Researcher: The target is a STAS domain-containing protein from Marinilabiliaceae: MDTAFSVDVKHDKNQSKILISGELIINHICKIRESILDAVDFSNNLDIRITNPSSLDVTFIQLMSSVKKSFENKGKECTIEGMFSEEIHGLISNAGFNNLFKL

The starting nanobody, numbered sequentially along its chain, is: EVQLVESGGGLVQAGGSLRLSCAASGFTSSFKVAYWYRQAPGKEREWVAAILSEGRIKYADSVKGRFTISRDNSKNTVYLQMNSLKPEDTAVYYCNVEEWYFGPEPKDYWGQGTQVTVSS

This is the structural model for those sequences.
Amino acid sequence: MDTAFSVDVKHDKNQSKILISGELIINHICKIRESILDAVDFSNNLDIRITNPSSLDVTFIQLMSSVKKSFENKGKECTIEGMFSEEIHGLISNAGFNNLFKL
Amino acid sequence: EVQLVESGGGLVQAGGSLRLSCAASGFTSSFKVAYWYRQAPGKEREWVAAILSEGRIKYADSVKGRFTISRDNSKNTVYLQMNSLKPEDTAVYYCNVEEWYFGPEPKDYWGQGTQVTVSS
Repeated sequence: MDTAFSVDVKHDKNQSKILISGELIINHICKIRESILDAVDFSNNLDIRITNPSSLDVTFIQLMSSVKKSFENKGKECTIEGMFSEEIHGLISNAGFNNLFKL
Repeated sequence: EVQLVESGGGLVQAGGSLRLSCAASGFTSSFKVAYWYRQAPGKEREWVAAILSEGRIKYADSVKGRFTISRDNSKNTVYLQMNSLKPEDTAVYYCNVEEWYFGPEPKDYWGQGTQVTVSS
């Protein structure tokens, strides 16, 4: 079984937590998007935790921004927290996305 | 220009049924996700149901088993069948659509709402 990424969800009262890891890149972005759609509860605030991804590119960053904006437009909070390697952390910082992620 | 028009609201006794419609127009292509929201007096707007283009469906816990969301892509219309209505369902019901699943610039389109009143 070859899975390039994982999306795991836990729903509590008024809050959902989603854990994302793996290869978070253009090659898998459509499937990652679908997995997030399956996982979310639109009644809840959303807490996304990205845990030690092996790779990450701008398409994933854009997806995270879009998820956050979609929830906020509907009156929900969305927070995104990342545990990144020094290399990926640098990429996010150099691209100017520090405000999107809670580093 | 994108327009959403909700209809089908009204006054109904508890235990009754209503069917809401949301007609969407002005899209260059069909929408990917449709939602129903509702807002009761003095309360924040809350999510009720969602339907995706592939027919995947989600409901809020408070309406699961009583409400059914559906869509007719040929008419760009979304429906909400509401059964076993309770006074707590009294609200203005809003249709909301998105062109893309979490697209790079999410464009939210909202209708004007339709009043549903459930008497005991």

Modeller: The structures and binding effects, however plausible, are computed rather than measured.

Researcher: The first round makes E98D and P106L in the binder's CDR3. E98 hydrogen-bonds to target S70 and forms a salt bridge with K74, while P106 rests on target K69. Would the variant bind weaker than the start, or stronger?

Modeller: Stronger, by prediction, so it becomes the working design. D98 keeps the salt bridge without the hydrogen bond, and L106 lies against target S70. Leucine may fit this helix better, but neither substitution can be credited alone.

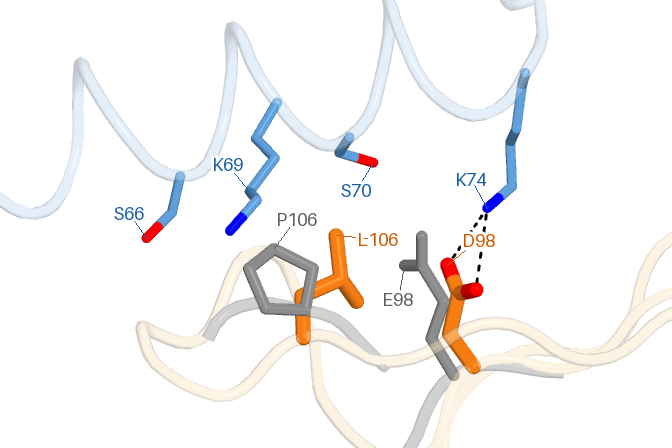
E98D and P106L, with old side chains gray, new ones orange, and target S66, K69, S70 and K74 blue. Each close-up shows one of several predicted models, with close polar atoms joined by dashes; the text counts only contacts that most of the models share.

Researcher: Y35 in CDR1 lies against target F42 and K74. Is the binder weaker or stronger with Y35E?

Modeller: Much weaker, as modelled, with no reliable pose. A carboxylate probably cannot replace a ring beside nonpolar F42, even with a lysine nearby.

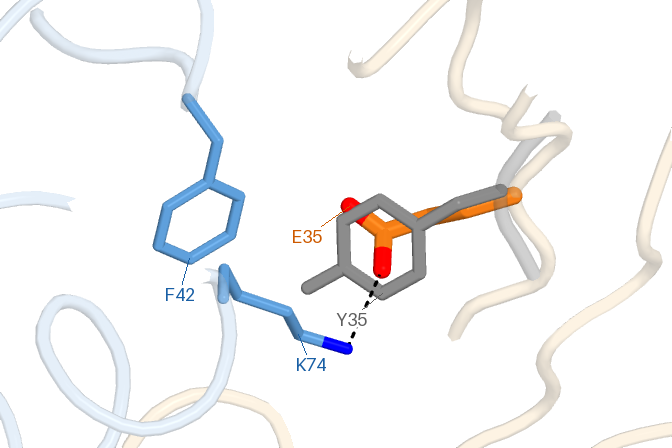
Y35E beside target F42 and K74.

Researcher: Binder D98 pairs with target K74. Can I order D98N without worrying about losing binding?

Modeller: No, predicted binding drops sharply, and the binder's placement becomes uncertain. Asparagine is similar in size but neutral, which suggests that the charge facing K74 matters.

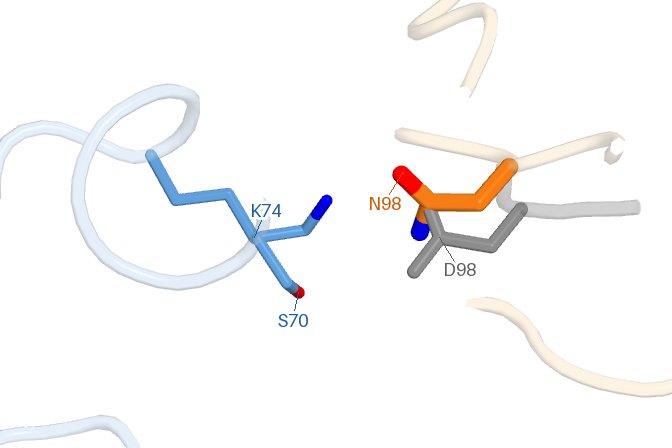
D98N laid onto the earlier pose, with target S70 and K74.

Researcher: In CDR2, L52 touches target L37. Binder K58 hydrogen-bonds to the backbone of target L37, D38 and V40 and leans on D38 and F42. What is the verdict on L52Q with K58R: tighter, looser or the same?

Modeller: Far looser in the prediction, with no dependable pose. Glutamine may spoil a nonpolar contact, or arginine may not fit where lysine's compact tip meets the backbone. The effects cannot be separated.

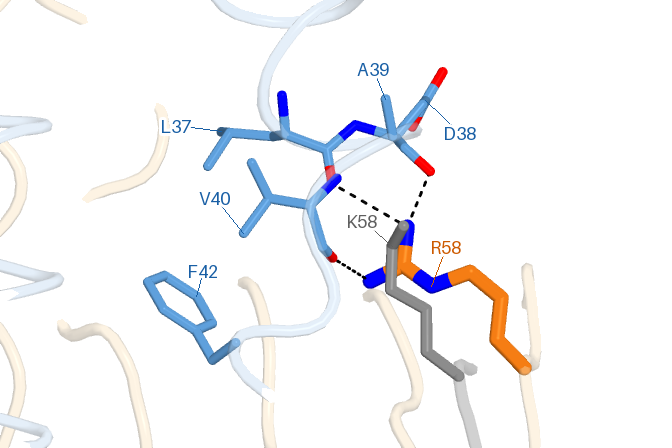
K58R with target L37, D38, A39, V40 and F42.

Researcher: P104 in CDR3 only grazes target S66. Would P104G bind weaker than the working design, or stronger?

Modeller: Stronger, the prediction says, and it is carried forward. Glycine also just brushes S66, but the pose shifts. Binder W100 meets target R33 and binder D98 hydrogen-bonds to S70, while binder Y101 and F102 leave L37. Binder E54 also nears the like-charged target E34. Removing proline's constraint probably lets the loop settle differently.

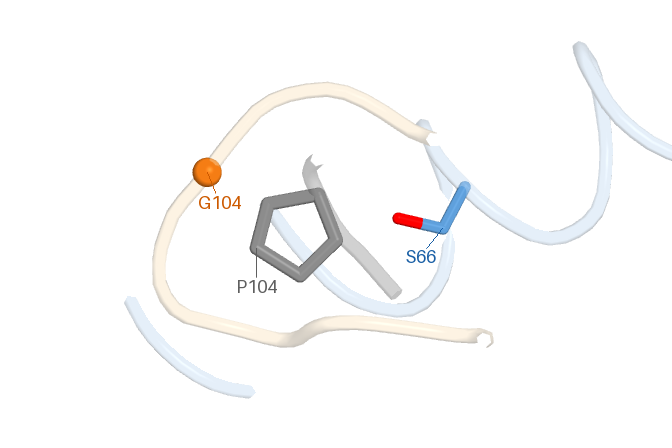
P104G beside target S66.

Researcher: Binder L52 still touches target L37, and binder K58 holds the nearby target backbone. Weaker or stronger with L52I and K58M?

Modeller: Much weaker is the expectation, and no convincing pose emerges. Methionine cannot donate lysine's hydrogen bonds, a plausible cause, though isoleucine's branching could also contribute.

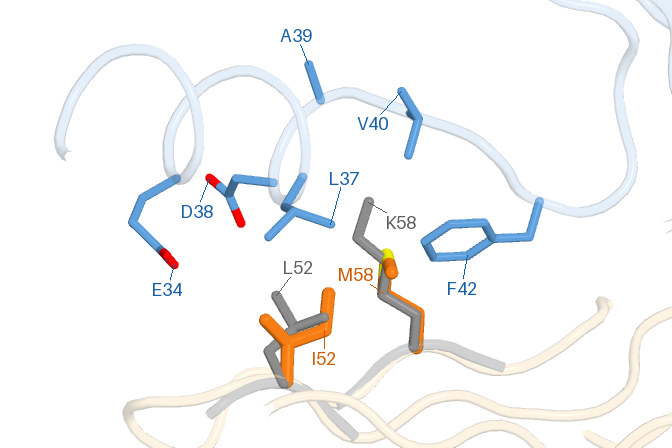
K58M and L52I laid onto the earlier pose, with target E34, L37, D38, A39, V40 and F42.

Researcher: Can I order Y35Q without losing binding, given that this binder tyrosine sits against target F42 and K74?

Modeller: No, binding is predicted to fall. Q35 still touches F42 but not K74, and binder N96 loses its hydrogen bond to that lysine. New contacts form at target R33, but apparently do not make up for a ring spanning F42 and K74.

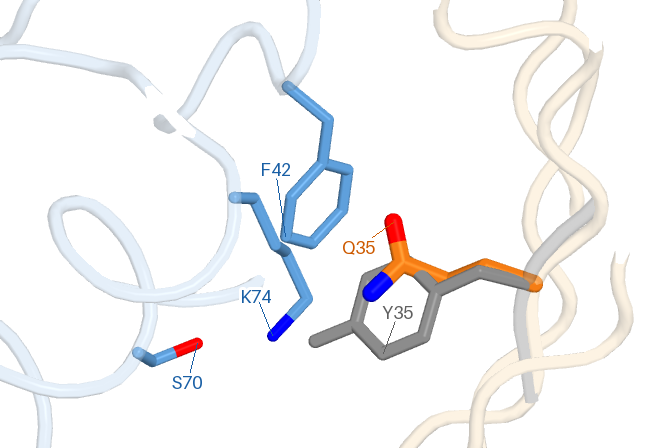
Y35Q with target F42, S70 and K74.

Researcher: W100 in CDR3 nestles among target R33, I36, L37, L63, V67, S70 and F71, hydrogen-bonding to S70. Binder Y101 has a backbone hydrogen bond to target S66. Your verdict on W100V with Y101H: tighter, looser or the same?

Modeller: Far looser, as computed, without a trustworthy pose. Valine is probably too small for that largely hydrophobic patch, although histidine may share the blame.

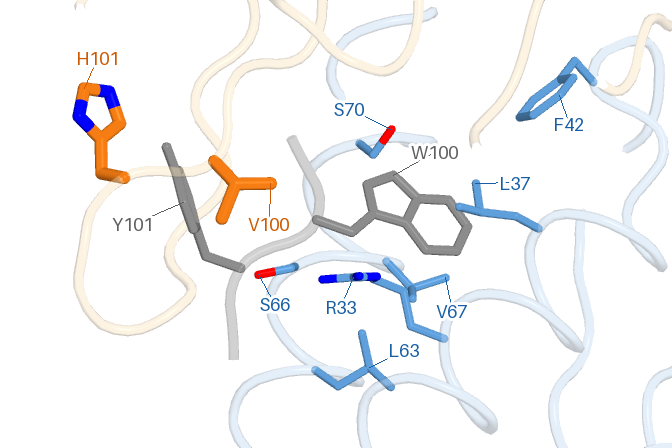
W100V and Y101H laid onto the earlier pose, with target R33, L37, F42, L63, S66, V67 and S70.

Researcher: R56 in CDR2 forms a salt bridge with target D38, and binder W100 covers that same patch. Would R56G with W100E bind weaker or stronger?

Modeller: Much weaker, according to the prediction. G56 has no lasting contact, and E100 keeps only target R33, now with a salt bridge. The pose shifts, taking binder F102 off target I29 and C30. Lost hydrophobic burial is a likely cause, though this round isolates neither substitution.

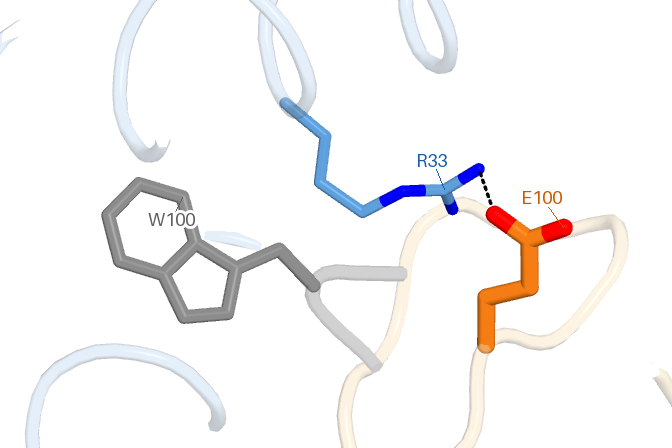
W100E and target R33, with the old binder laid onto the new pose.

Researcher: Weaker or stronger with W100Y alone, changing the binder's ring on that patch?

Modeller: Weaker, as modelled. In a shifted pose, tyrosine reaches target R33 and L37 but not L63, V67 or F71. The site seems to need tryptophan's size as well as an aromatic ring.

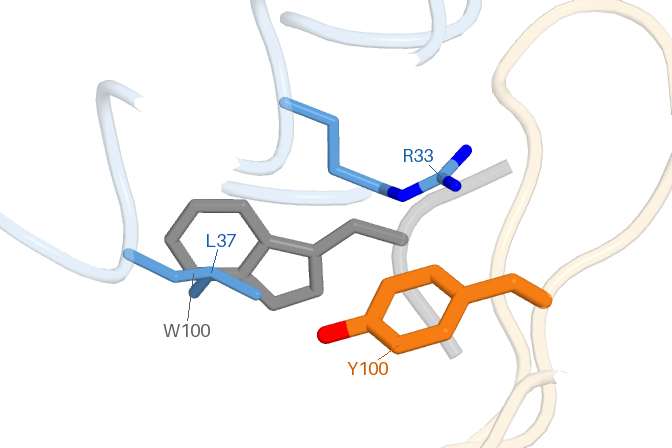
W100Y and target R33 and L37, with the old binder laid onto the new pose.

Researcher: D108 in CDR3 touches and hydrogen-bonds to target N73 and forms a salt bridge with K74. Can I order D108I without losing binding?

Modeller: Yes, predicted binding improves, and it joins the working design. I108 rests on N73 without those polar bonds, while framework W110 gains a hydrogen bond to N73. Binder L52 also reaches target F42, and binder W100 makes a backbone hydrogen bond to R33. With binder D98 already pairing with K74, packing may be worth more here than another acid.

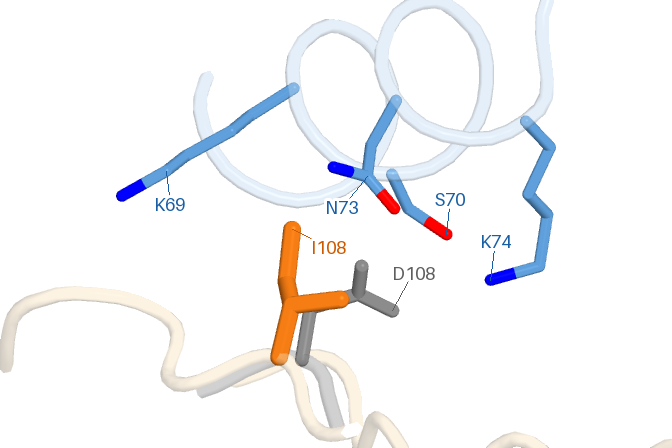
D108I with target K69, S70, N73 and K74.

Researcher: Binder D98 bonds to target S70 and K74, and binder Y101's backbone to S66. Tighter, looser or the same with D98P and Y101N?

Modeller: Looser, by prediction. The pose moves, placing P98 against target L37 and F42 and leaving N101 without a stable partner. Binder Y35 and Y37 both come off K74. That fits a need for acid at 98, though both positions changed.

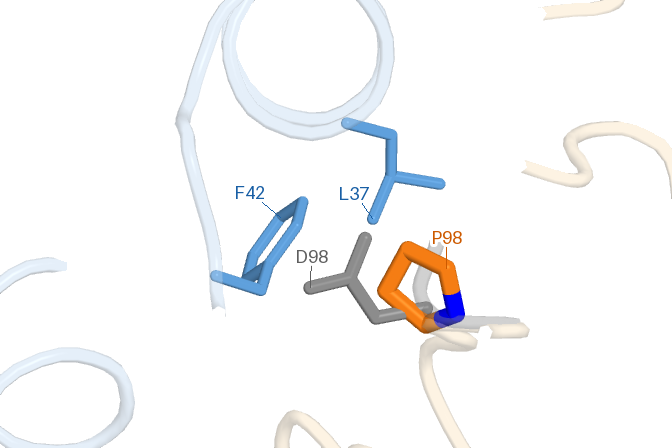
D98P and target L37 and F42, with the old binder laid onto the new pose.

Researcher: L106 in CDR3 lies along target S66, K69 and S70. Would L106S bind weaker than the working design, or stronger?

Modeller: Probably neither; the predictions are roughly equal, so leucine stays. S106 makes a backbone hydrogen bond to K69, and binder D98 settles against target S70 and K74, perhaps offsetting the lost packing.

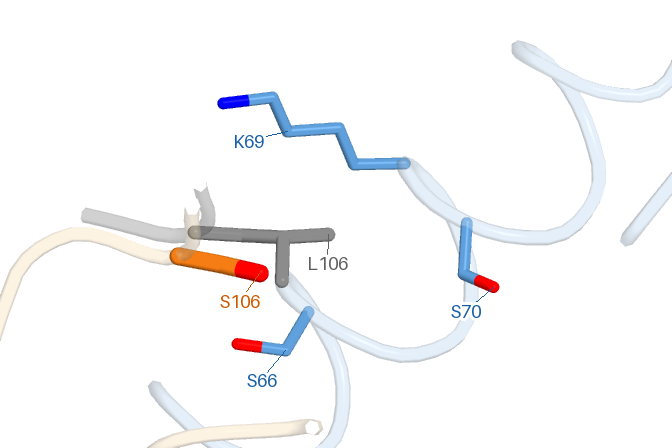
L106S with target S66, K69 and S70.

Researcher: Binder Y101 still bonds through its backbone to target S66. Weaker or stronger with Y101F?

Modeller: Stronger, as computed, and it is kept. F101 only skims target R33, so its own contacts do not explain the gain. The benefit may be indirect: binder F31 now meets target R33 and E34, and binder F102 meets I26, although binder L52 and W100 give up some contacts.

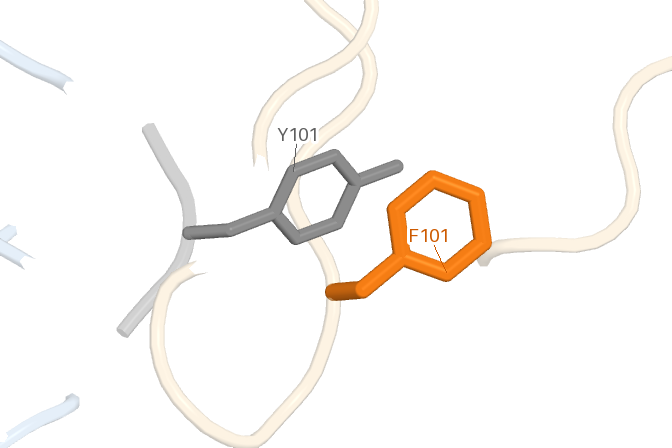
Y101F with the old binder laid onto the new pose and no target residue near enough to draw.

Researcher: Binder F101 skims target R33, and binder G104 now has a backbone hydrogen bond to S66. Your verdict on F101L with G104R: tighter, looser or the same?

Modeller: About the same in the prediction, so the working design stands. Neither new residue holds a steady contact, but binder E105 gains a salt bridge with target K69, which may compensate.

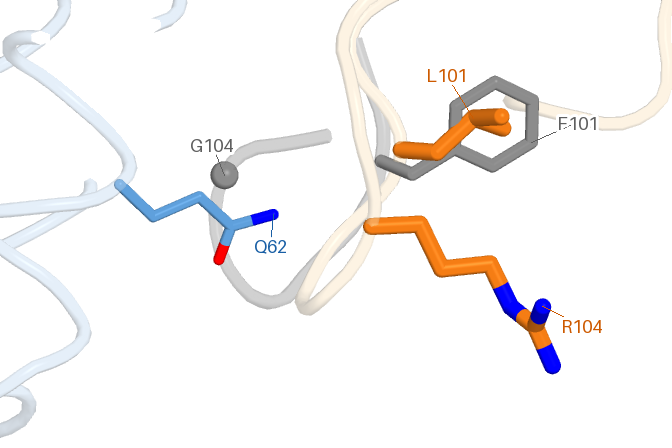
G104R and F101L with target Q62, the old binder laid onto the new pose.

Researcher: L52 in CDR2 rests on target L37. Would L52D bind weaker or stronger?

Modeller: Much weaker is expected, with no reliable placement. Aspartate would put a charge against a nonpolar side chain and near acidic target D38, both probably unfavorable.

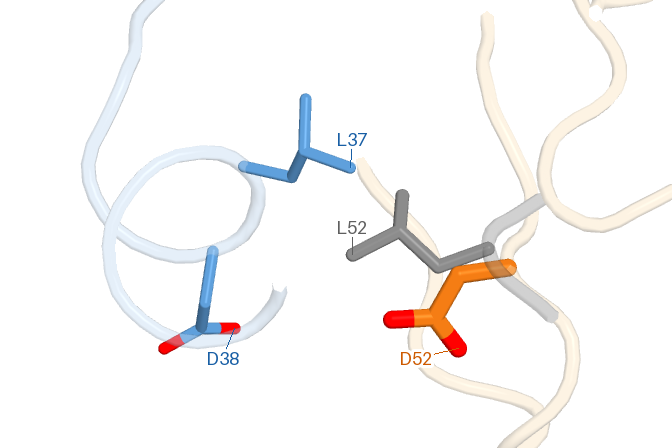
L52D laid onto the earlier pose, with target L37 and D38.

Researcher: Binder Y35 still spans target F42 and K74. Weaker or stronger with Y35R?

Modeller: Far weaker, as modelled, and the pose is unresolved. Arginine may repel K74, but since glutamate and glutamine also fare worse, the lost ring is the likely common factor.

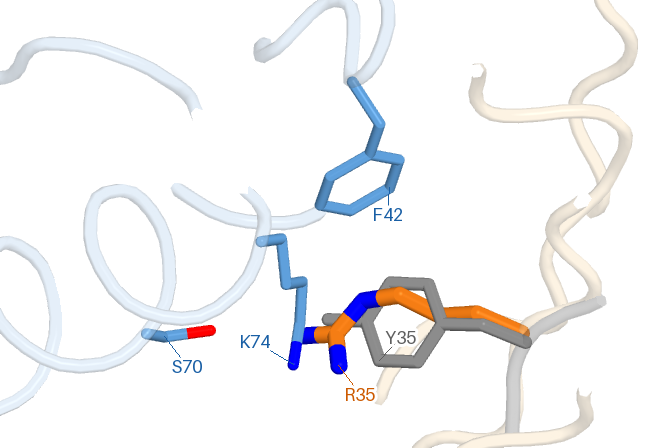
Y35R laid onto the earlier pose, with target F42, S70 and K74.

Researcher: Binder R56 lies against target D38 in a salt bridge. Can I order R56S without losing binding?

Modeller: Yes, binding is predicted to hold steady, though the working design keeps arginine. S56 hardly reaches D38, so the bridge seems dispensable. That points toward W100E as the main problem in its earlier pairing with R56G, although glycine is untested alone.

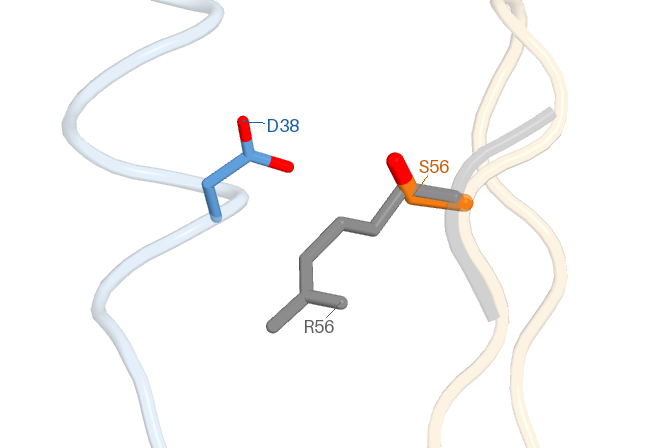
R56S beside target D38.

Researcher: Which design comes out best overall?

Modeller: The one carrying E98D, Y101F, P104G, P106L and D108I, all in CDR3. It is predicted to bind far better than the start, with a confidently modelled interface: EVQLVESGGGLVQAGGSLRLSCAASGFTSSFKVAYWYRQAPGKEREWVAAILSEGRIKYADSVKGRFTISRDNSKNTVYLQMNSLKPEDTAVYYCNVDEWFFGGELKIYWGQGTQVTVSS

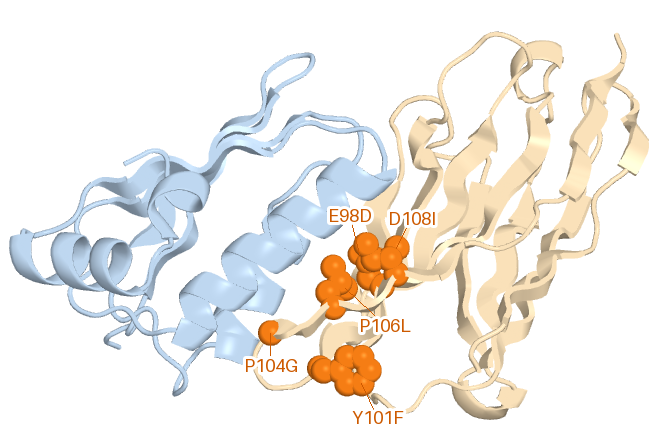
The final complex, with the target pale blue, the binder pale orange, and side chains that differ from the start as orange spheres.

Researcher: What does this target want from a binder?

Modeller: The predictions favor tryptophan at binder position 100, covering target R33, L37, L63 and V67, and tyrosine at 35, spanning target F42 and K74. They favor an acid at 98 to pair with K74, and leucine at 52 against L37. Lysine at 58 looks worth keeping for its bonds to the target backbone, though it is never changed alone.

Around those anchors, they prefer isoleucine to aspartate at 108, phenylalanine to tyrosine at 101, and glycine to proline at 104, the last two probably acting through how the loop sits. Positions 56 and 106 tolerate serine.

They argue against charged or polar replacements for the ring at 35, an acid at 52, a neutral residue at 98 and smaller side chains at 100. Salt bridges need judging individually: the one from 98 appears important to predicted binding, while those from 56 and 108 can be given up.